# Editing a minibinder against a DUF488 domain-containing protein

Target, a DUF488 domain-containing protein: MSNSVDLFTIGFTQKTAQKFFDTLVKSGVKRVIDTRLNNVSQLAGFAKKTDLEYFLKKLGNIEYVHILELAPTKDILDEYKKNKGEWSVYEQKFLHLMAEREIEKKVKPEILDGGCLLCSEAKPHYCHRRLVAEYLSTKWGNVKICHL

Starting minibinder: GLSLRERWTLVPIEFFHLKMARFRERAAKGGKKERAAVAREYQFLRAFMKESGITDEVIRAVEEKHPIYFQ

Predicted structure:
């Protein structure tokens, strides 16, 4: 067993479908880990759970899992969106949520190794996928993070 | 086996066929509201196929195989 985790992240907005899947396949990602609270709404032509799962399998034999424990709560999302909330407040609440849920004990390193955290945002800077990756890196050590 | 480029050529067309068959079923079984939803989703799918590099000729060929009646 490896003592390290190679963890990727990706967002699907501001990318063509071809670029999105090409990036995943060429990076050697084994599994997409969907961190969205809602993965069934039509936001992009390929991002709905069933469509995404179809393309991942057919294009690169990439597994798909949805880990709701890595998603924000509706309350955290609503507060941030409705009140034009500051990222620092969202970040603080989300990291508290991850600690409260004890995700480092609930999600196994084997699932994350070769995995890619998925959310919608184009860049990781203001996205919970970055917070999850950094939180796990702090808790586990030996996590290599690659934002795609 | 097929290269990624070759898979990208074929997989969106296969996807298009599957979605169009499903849209046809939903439009046939559903009422006015469901047909309106299918119409919106179909336009979104059609735009996605063009973005994926599917030619107008191929789009029309797939559409001919899966006629959908909105009214």
């Amino acid at each position: 067993m490896s003592n390290s985790v190679d963890l990727f992240t990706i967002g699907f907005t501001q990318k063509t479908a071809q670029k999105f899947f090409d990036t995943l396949v060429k990076s050697g990602v084994k599994r997409v880990i969907d961190t969205r609270l809602n993965n069934v709404s039509q936001l992009a032509g390929f991002a709905k759970k069933t469509d995404l799962e179809y393309f991942l399998k057919k294009l690169g034999n990439i597994e798909y899992v949805h880990i709701l424990e890595l998603a924000p709560t509706k309350d955290i999302l609503d507060e941030y969106k409705k009140n034009k909330g500051e990222w620092s407040v969202y970040e603080q609440k989300f990291l508290h949520l991850m600690a409260e849920r004890e995700i480092e004990k609930k999600v196994k390193p084997e699932i994350l190794d070769g995995g890619c955290l998925l959310c919608s945002e184009a860049k990781p800077h203001y996205c919970h996928r970055r917070l999850v990756a950094e939180y796990l890196s702090t808790k586990w050590g030996n996590v290599k993070i690659c934002h795609l | 086996g097929l290269s990624l480029r070759e898979r990208w050529t074929l997989v969106p067309i296969e996807f298009f066929h599957l979605k169009m068959a499903r849209f046809r079923e939903r439009a046939a079984k559903g009422g006015k509201k469901e047909r309106a939803a299918v119409a919106r989703e179909y336009q979104f799918l059609r735009a996605f196929m063009k973005e994926s590099g599917i030619t107008d000729e191929v789009i029309r060929a797939v559409e001919e195989k899966h006629p959908i009646y909105f009214q």

All structures and binding outcomes here were computed, and none was tested by experiment.

## Phe16Tyr

Phe16Tyr, in binder helix 1, was predicted to weaken binding relative to the starting design. Neither ring made steady contact with the target. Binder Phe48 lost its packing against target Gly45, but the contacts offered no clear explanation.

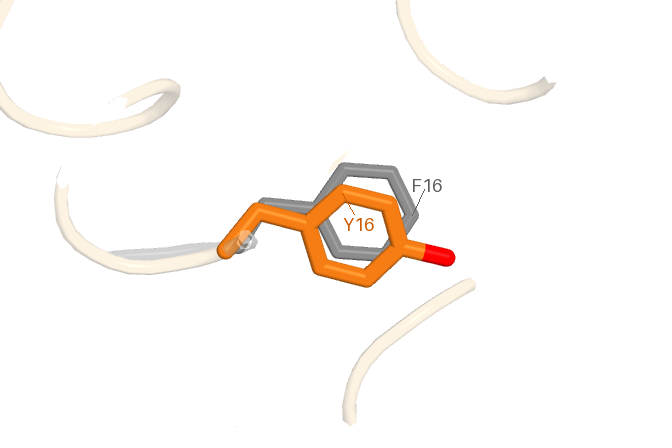
Phe16Tyr, with the old side chain gray and the new one orange; target residues, blue in close-ups, are too distant to appear. Dashes in these pictures mark polar contacts in a single prediction; only those that persist from model to model count as bonds in the text.

## Lys19Asn, Phe44Asn and Phe48Ser

Predicted affinity fell sharply with Lys19Asn, Phe44Asn and Phe48Ser, and no reliable complex emerged. Binder Lys19 had formed a salt bridge with target Asp51. On helix 2, Phe44 had touched target Gln42, while Phe48 lay against target Ala17, Gly45, Phe46 and Phe55. Small polar side chains probably could not replace these interactions.

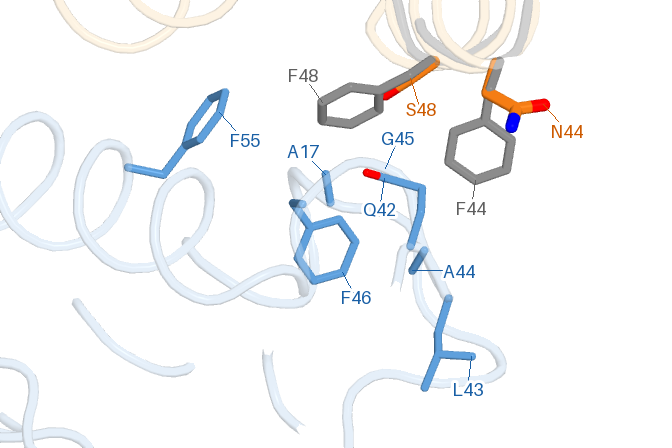
Phe48Ser and Phe44Asn, overlaid on the earlier pose beside target Ala17, Gln42, Phe46 and Phe55.

## Phe23Leu

The calculation favored Phe23Leu, in binder helix 1, and this variant became the current lead. Neither side chain engaged the target steadily, so the contacts did not explain the gain.

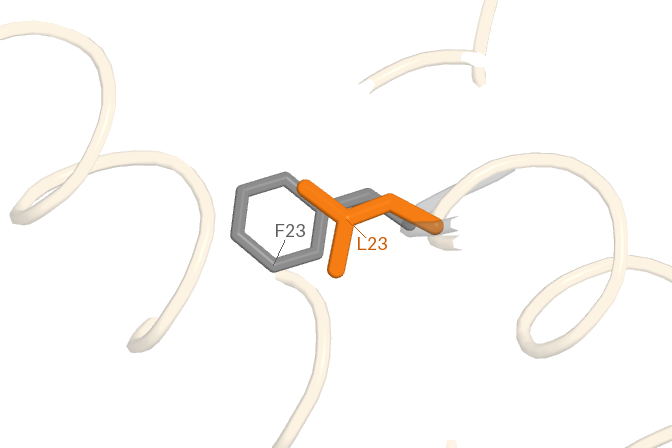
Phe23Leu, with no target residue near enough to draw.

## Glu14Arg

Glu14Arg, in helix 1, lowered predicted affinity. The binder's glutamate had packed against and hydrogen-bonded to target Tyr54 and formed a salt bridge with target Lys58. Arginine only grazed Tyr54, and its positive charge was presumably a poor match for the lysine.

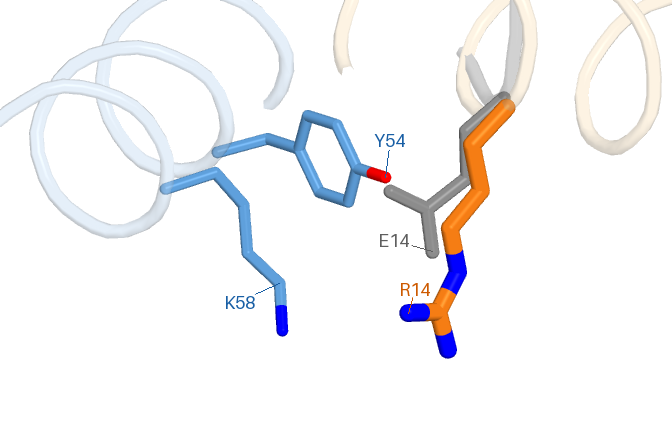
Glu14Arg beside target Tyr54 and Lys58.

## Phe15Ser, Phe48Met and Glu51Asp

Together, Phe15Ser, Phe48Met and Glu51Asp were strongly disfavored by the calculation, which could not place the binder confidently. Binder Phe15 had rested against target Asp51, Tyr54 and Phe55, whereas binder Glu51 only brushed target Thr16. Removing both aromatic rings from around target Phe55 was a plausible cause.

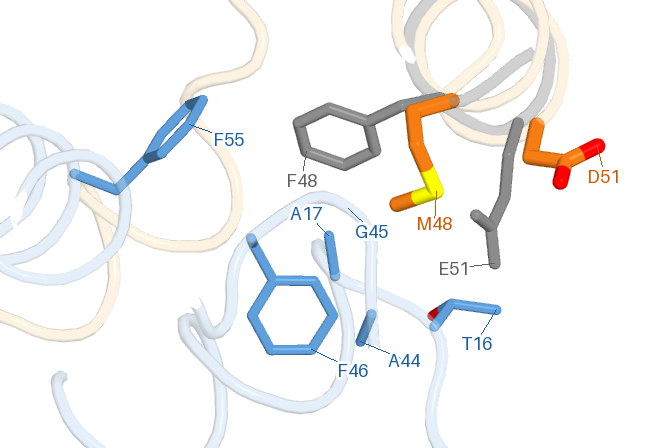
Phe48Met and Glu51Asp, overlaid on the earlier pose near target Thr16, Ala17, Phe46 and Phe55.

## Pro12Ile, Glu14Leu and Phe48Trp

The variant with Pro12Ile, Glu14Leu and Phe48Trp was predicted to bind more weakly. Isoleucine packed against target Phe55, which proline had hardly reached, and tryptophan kept the partners of binder Phe48. Leucine, however, gave up the hydrogen bond to target Tyr54 and the salt bridge to Lys58, perhaps outweighing the added packing.

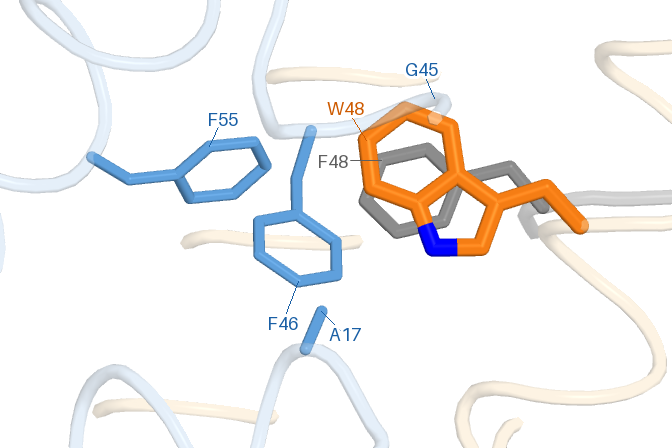
Phe48Trp with target Ala17, Gly45, Phe46 and Phe55.

## Glu14Trp, Phe15Leu and Phe48Met

Combining Glu14Trp, Phe15Leu and Phe48Met caused a large fall in predicted affinity and left the binding geometry uncertain. The edits removed the charge partner of target Lys58 and both phenylalanines against target Phe55. Hydrophobic character alone apparently was not enough.

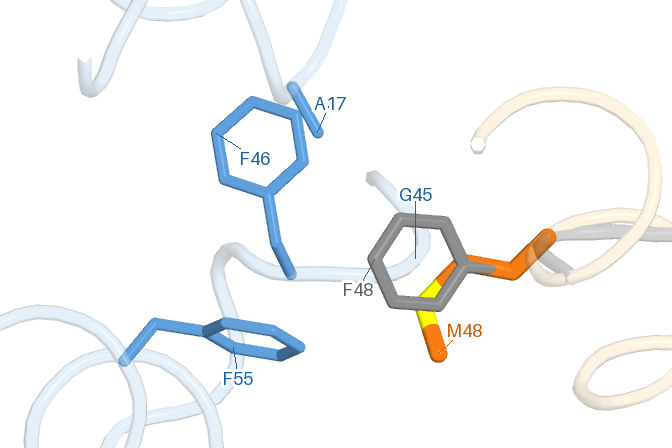
Phe48Met, superimposed on the earlier pose with target Ala17, Gly45, Phe46 and Phe55.

## Thr9Arg, Pro12Ala and Ser52His

The calculation disfavored Thr9Arg, Pro12Ala and Ser52His. Binder position 9 still lacked steady contact, and position 12 still only skimmed target Phe55. Histidine, on helix 2, gained packing and a backbone hydrogen bond with target Ala17. Meanwhile binder Leu4 lost target Val25 and binder Phe48 lost target Gly45, suggesting a shifted fit.

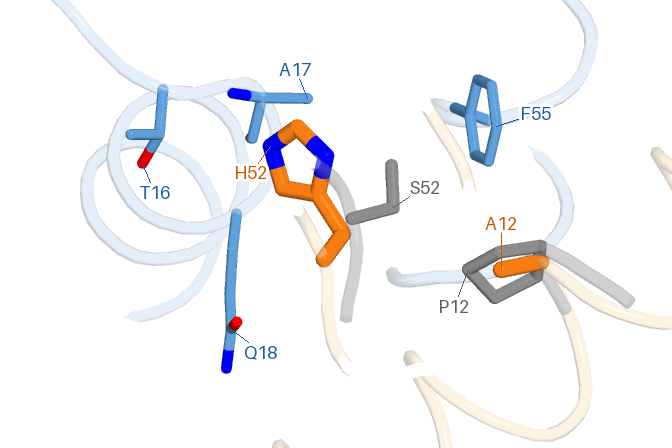
Ser52His and Pro12Ala with target Thr16, Ala17, Gln18 and Phe55.

## Pro12Met

Predicted affinity fell with Pro12Met, in helix 1. The longer side chain packed against target Phe55, but binder Trp8 lost its own contact with that ring. The two bulky residues may have competed for space.

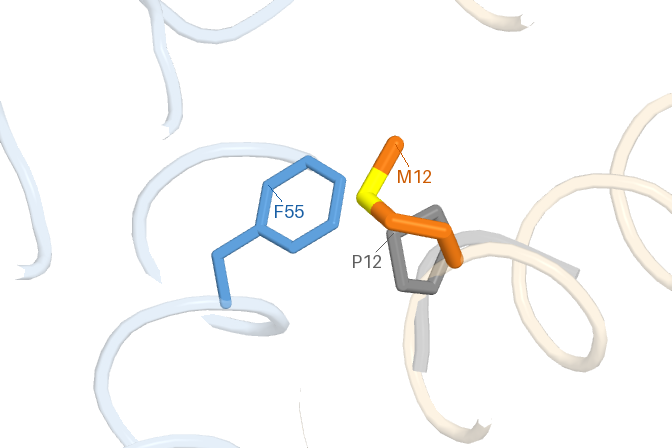
Pro12Met beside target Phe55.

## Pro12Tyr, Glu14Leu and Phe48Ile

Pro12Tyr, Glu14Leu and Phe48Ile were predicted to weaken binding greatly, yielding no dependable pose. Tyrosine may have crowded target Phe55 where proline had scarcely touched it. Leucine could not keep glutamate's polar bonds to target Tyr54 and Lys58, and isoleucine offered no flat ring to target Phe46.

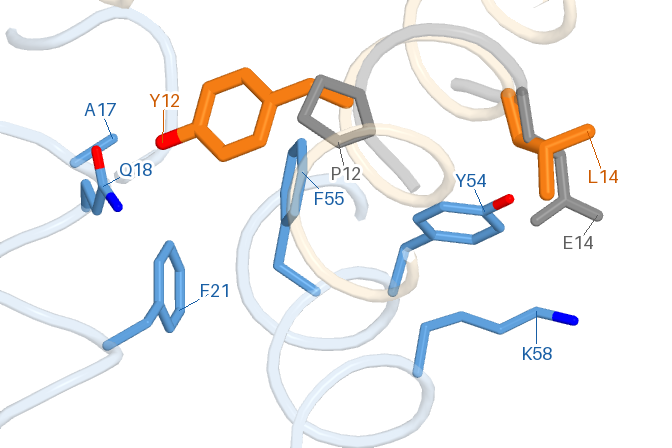
Glu14Leu and Pro12Tyr, overlaid on the earlier pose near target Tyr54, Phe55 and Lys58.

## Val11Phe, Phe15Leu and Leu18Ala

With Val11Phe, Phe15Leu and Leu18Ala, computed affinity dropped steeply and the binder's placement became unreliable. Along helix 1, Val11 had fitted against target Phe55, Lys58 and Leu59, while binder Phe15 and Leu18 shared target Tyr54. Enlarging one side chain and shrinking the others probably spoiled the match in shape.

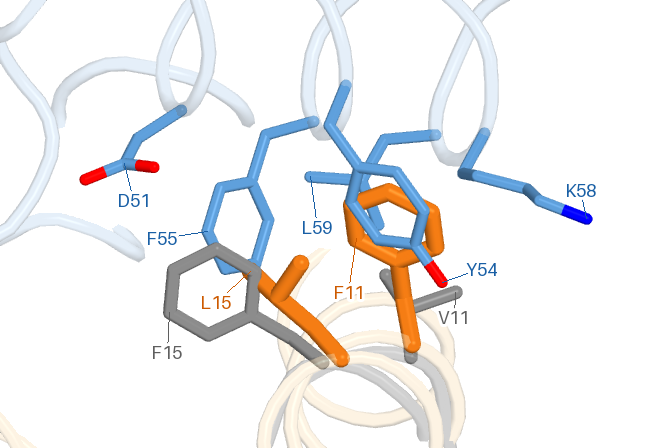
Val11Phe and Phe15Leu, superimposed on the earlier pose with target Tyr54, Phe55, Lys58 and Leu59.

## Leu4His, Lys19Arg and Phe48Trp

The calculation heavily disfavored Leu4His, Lys19Arg and Phe48Trp and found no convincing complex. In the current lead, Leu4 touched target Asp22, Val25 and Leu59. Histidine made that position more polar, while the other edits added bulk near target Asp51 and Phe46. Their effects could not be separated.

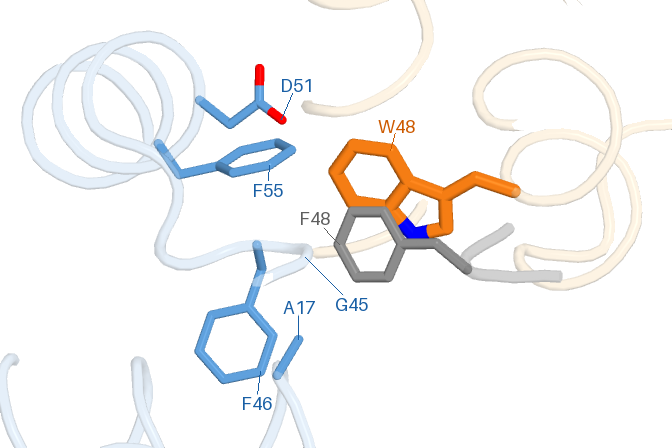
Phe48Trp with target Ala17, Phe46, Asp51 and Phe55.

## Arg5Asn, Trp8Phe and Pro12Met

Predicted affinity rose with Arg5Asn, Trp8Phe and Pro12Met, and all three helix 1 edits joined the current lead. Asparagine hydrogen-bonded to target Gln18, whereas arginine had lacked a steady partner. Phenylalanine kept tryptophan's contacts with target Ala17, Gln18 and Leu59 but released Phe21 and Phe55, and methionine packed against the latter. Binder Arg7 lost its hydrogen bond to the target's Leu59 backbone.

Since Pro12Met alone had been disfavored, the smaller ring may have made room for it, although the new hydrogen bond could also have contributed.

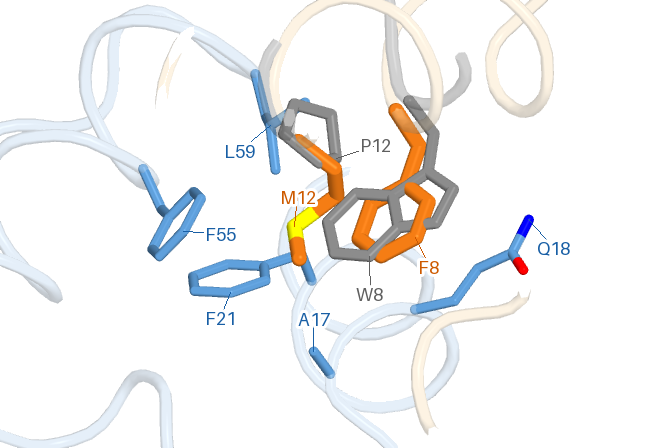
Trp8Phe and Pro12Met with target Ala17, Gln18, Phe21, Phe55 and Leu59.

## Phe8Leu, Lys19Arg and Phe48Leu

Phe8Leu, Lys19Arg and Phe48Leu sharply reduced predicted affinity. Arginine, like lysine, paired with target Asp51 near the positive target Lys48. Binder Leu8 traded target Ala17 for Phe21, binder Leu48 retained only target Phe46, and binder Asn5 lost its hydrogen bond. Thinner packing around target Ala17 and Phe55 likely contributed.

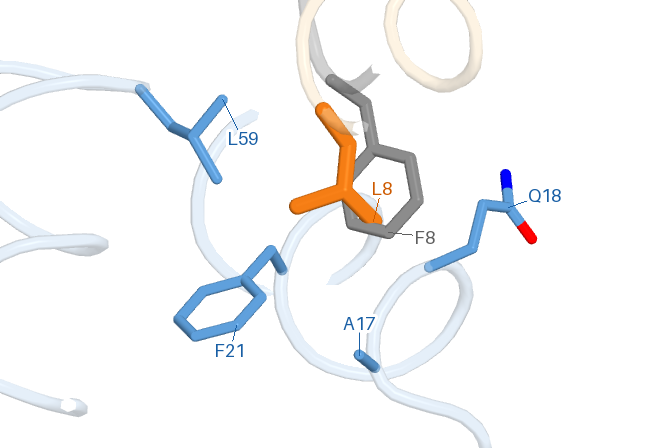
Phe8Leu with target Ala17, Gln18, Phe21 and Leu59.

## Phe15Met, Leu18Gln and Lys19Tyr

The variant carrying Phe15Met, Leu18Gln and Lys19Tyr was expected to bind far more weakly and could not be positioned with confidence. It replaced both hydrophobic residues against target Tyr54 and removed the charge paired with target Asp51, probably undermining this stretch of helix 1.

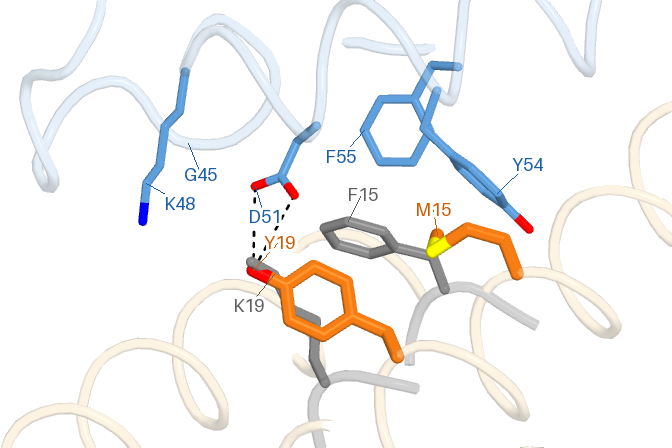
Phe15Met and Lys19Tyr with target Lys48, Asp51, Tyr54 and Phe55.

## Leu4Ile, Phe15Trp and Phe48Leu

Modelled affinity fell steeply after Leu4Ile, Phe15Trp and Phe48Leu. Binder position 4 switched from target Lys26 to Val25. Tryptophan kept the partners of binder Phe15 and added a hydrogen bond to target Asp51. Binder Leu48 again reached only target Phe46, a loss that may have outweighed the new bond.

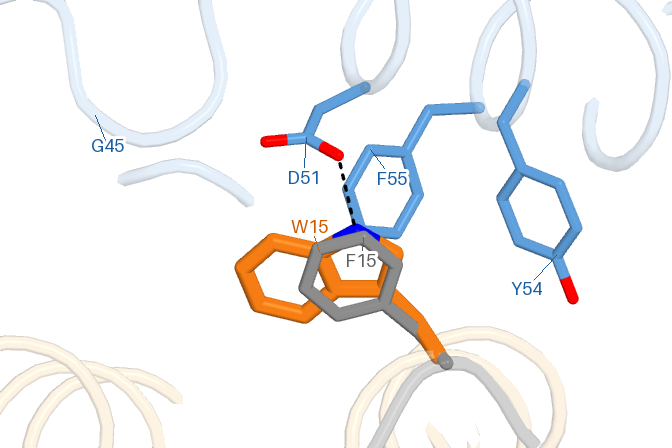
Phe15Trp with target Gly45, Asp51, Tyr54 and Phe55.

## Arg7Leu, Tyr42Leu and Phe44Glu

Arg7Leu, Tyr42Leu and Phe44Glu were predicted to strengthen binding and were carried forward. Binder Leu7 kept arginine's packing against target Leu59, plausibly as a better nonpolar match. On helix 2, position 42 remained without steady contact, and Glu44 gave up phenylalanine's contacts with target Gln42, Ala44 and Gly45. Binder Leu4 and Glu51 gained packing against target Val25 and Thr16, respectively, while binder Phe48 lost Gly45. No single edit could be credited.

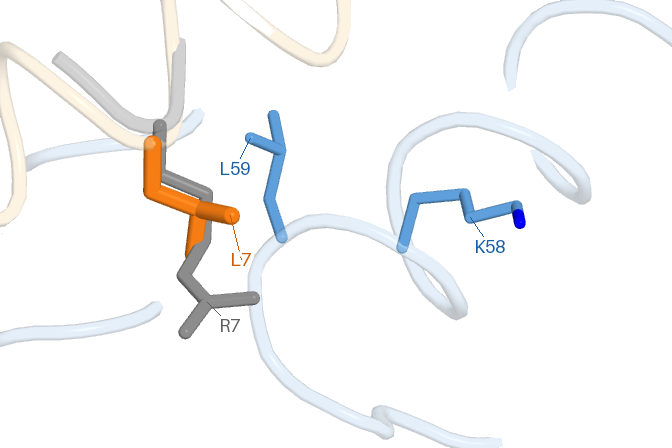
Arg7Leu beside target Lys58 and Leu59.

## Leu4Met, Phe8Asn and Phe48Ile

The calculation strongly disfavored Leu4Met, Phe8Asn and Phe48Ile, leaving the pose unresolved. Binder Leu4 had lain against target Asp22, Val25 and Lys26, and both phenylalanines had touched target Ala17. Replacing those rings with a polar amide and a branched side chain probably disrupted the hydrophobic center.

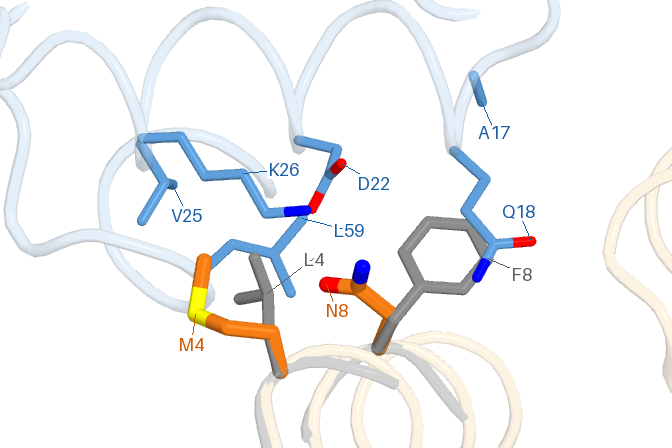
Leu4Met and Phe8Asn, overlaid on the earlier pose near target Ala17, Gln18, Val25 and Leu59.

## The final design and what the target wants

The best design carried Arg5Asn, Arg7Leu, Trp8Phe, Pro12Met, Phe23Leu, Tyr42Leu and Phe44Glu. It had a confidently modelled interface and was predicted to bind far better than the start.

Final sequence: GLSLNELFTLVMIEFFHLKMARLRERAAKGGKKERAAVARELQELRAFMKESGITDEVIRAVEEKHPIYFQ

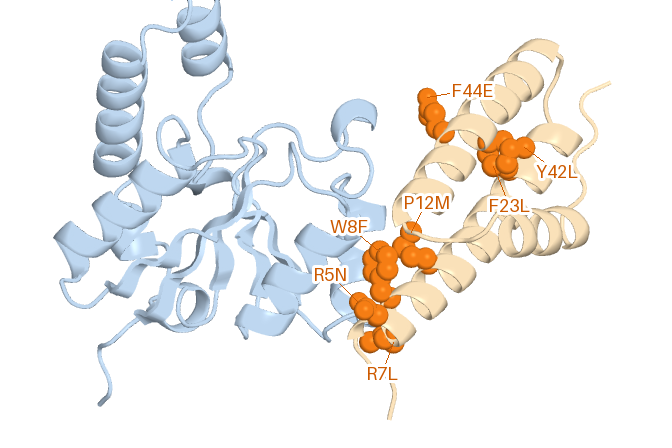
The final complex, with the target pale blue, the binder pale orange and side chains that differ from the start as orange spheres.

The predictions favored hydrophobic coverage of target Ala17, Phe46, Tyr54, Phe55 and Leu59. Binder Phe8, Phe15 and Phe48 supplied the rings, supported by Leu7, Val11, Met12 and Leu18, with Leu4 extending the packing to target Val25. Around this patch, the favored design paired binder Glu14 with target Tyr54 and Lys58, binder Lys19 with target Asp51, and binder Asn5 with target Gln18. A ring at binder position 44 was dispensable in that design.

The calculations argued against reversing the charge of binder Glu14 or introducing Met12 while Trp8 remained. Every variant replacing binder Phe15 or Phe48 was also disfavored, though always alongside other edits, so the predictions supported keeping phenylalanine at both positions.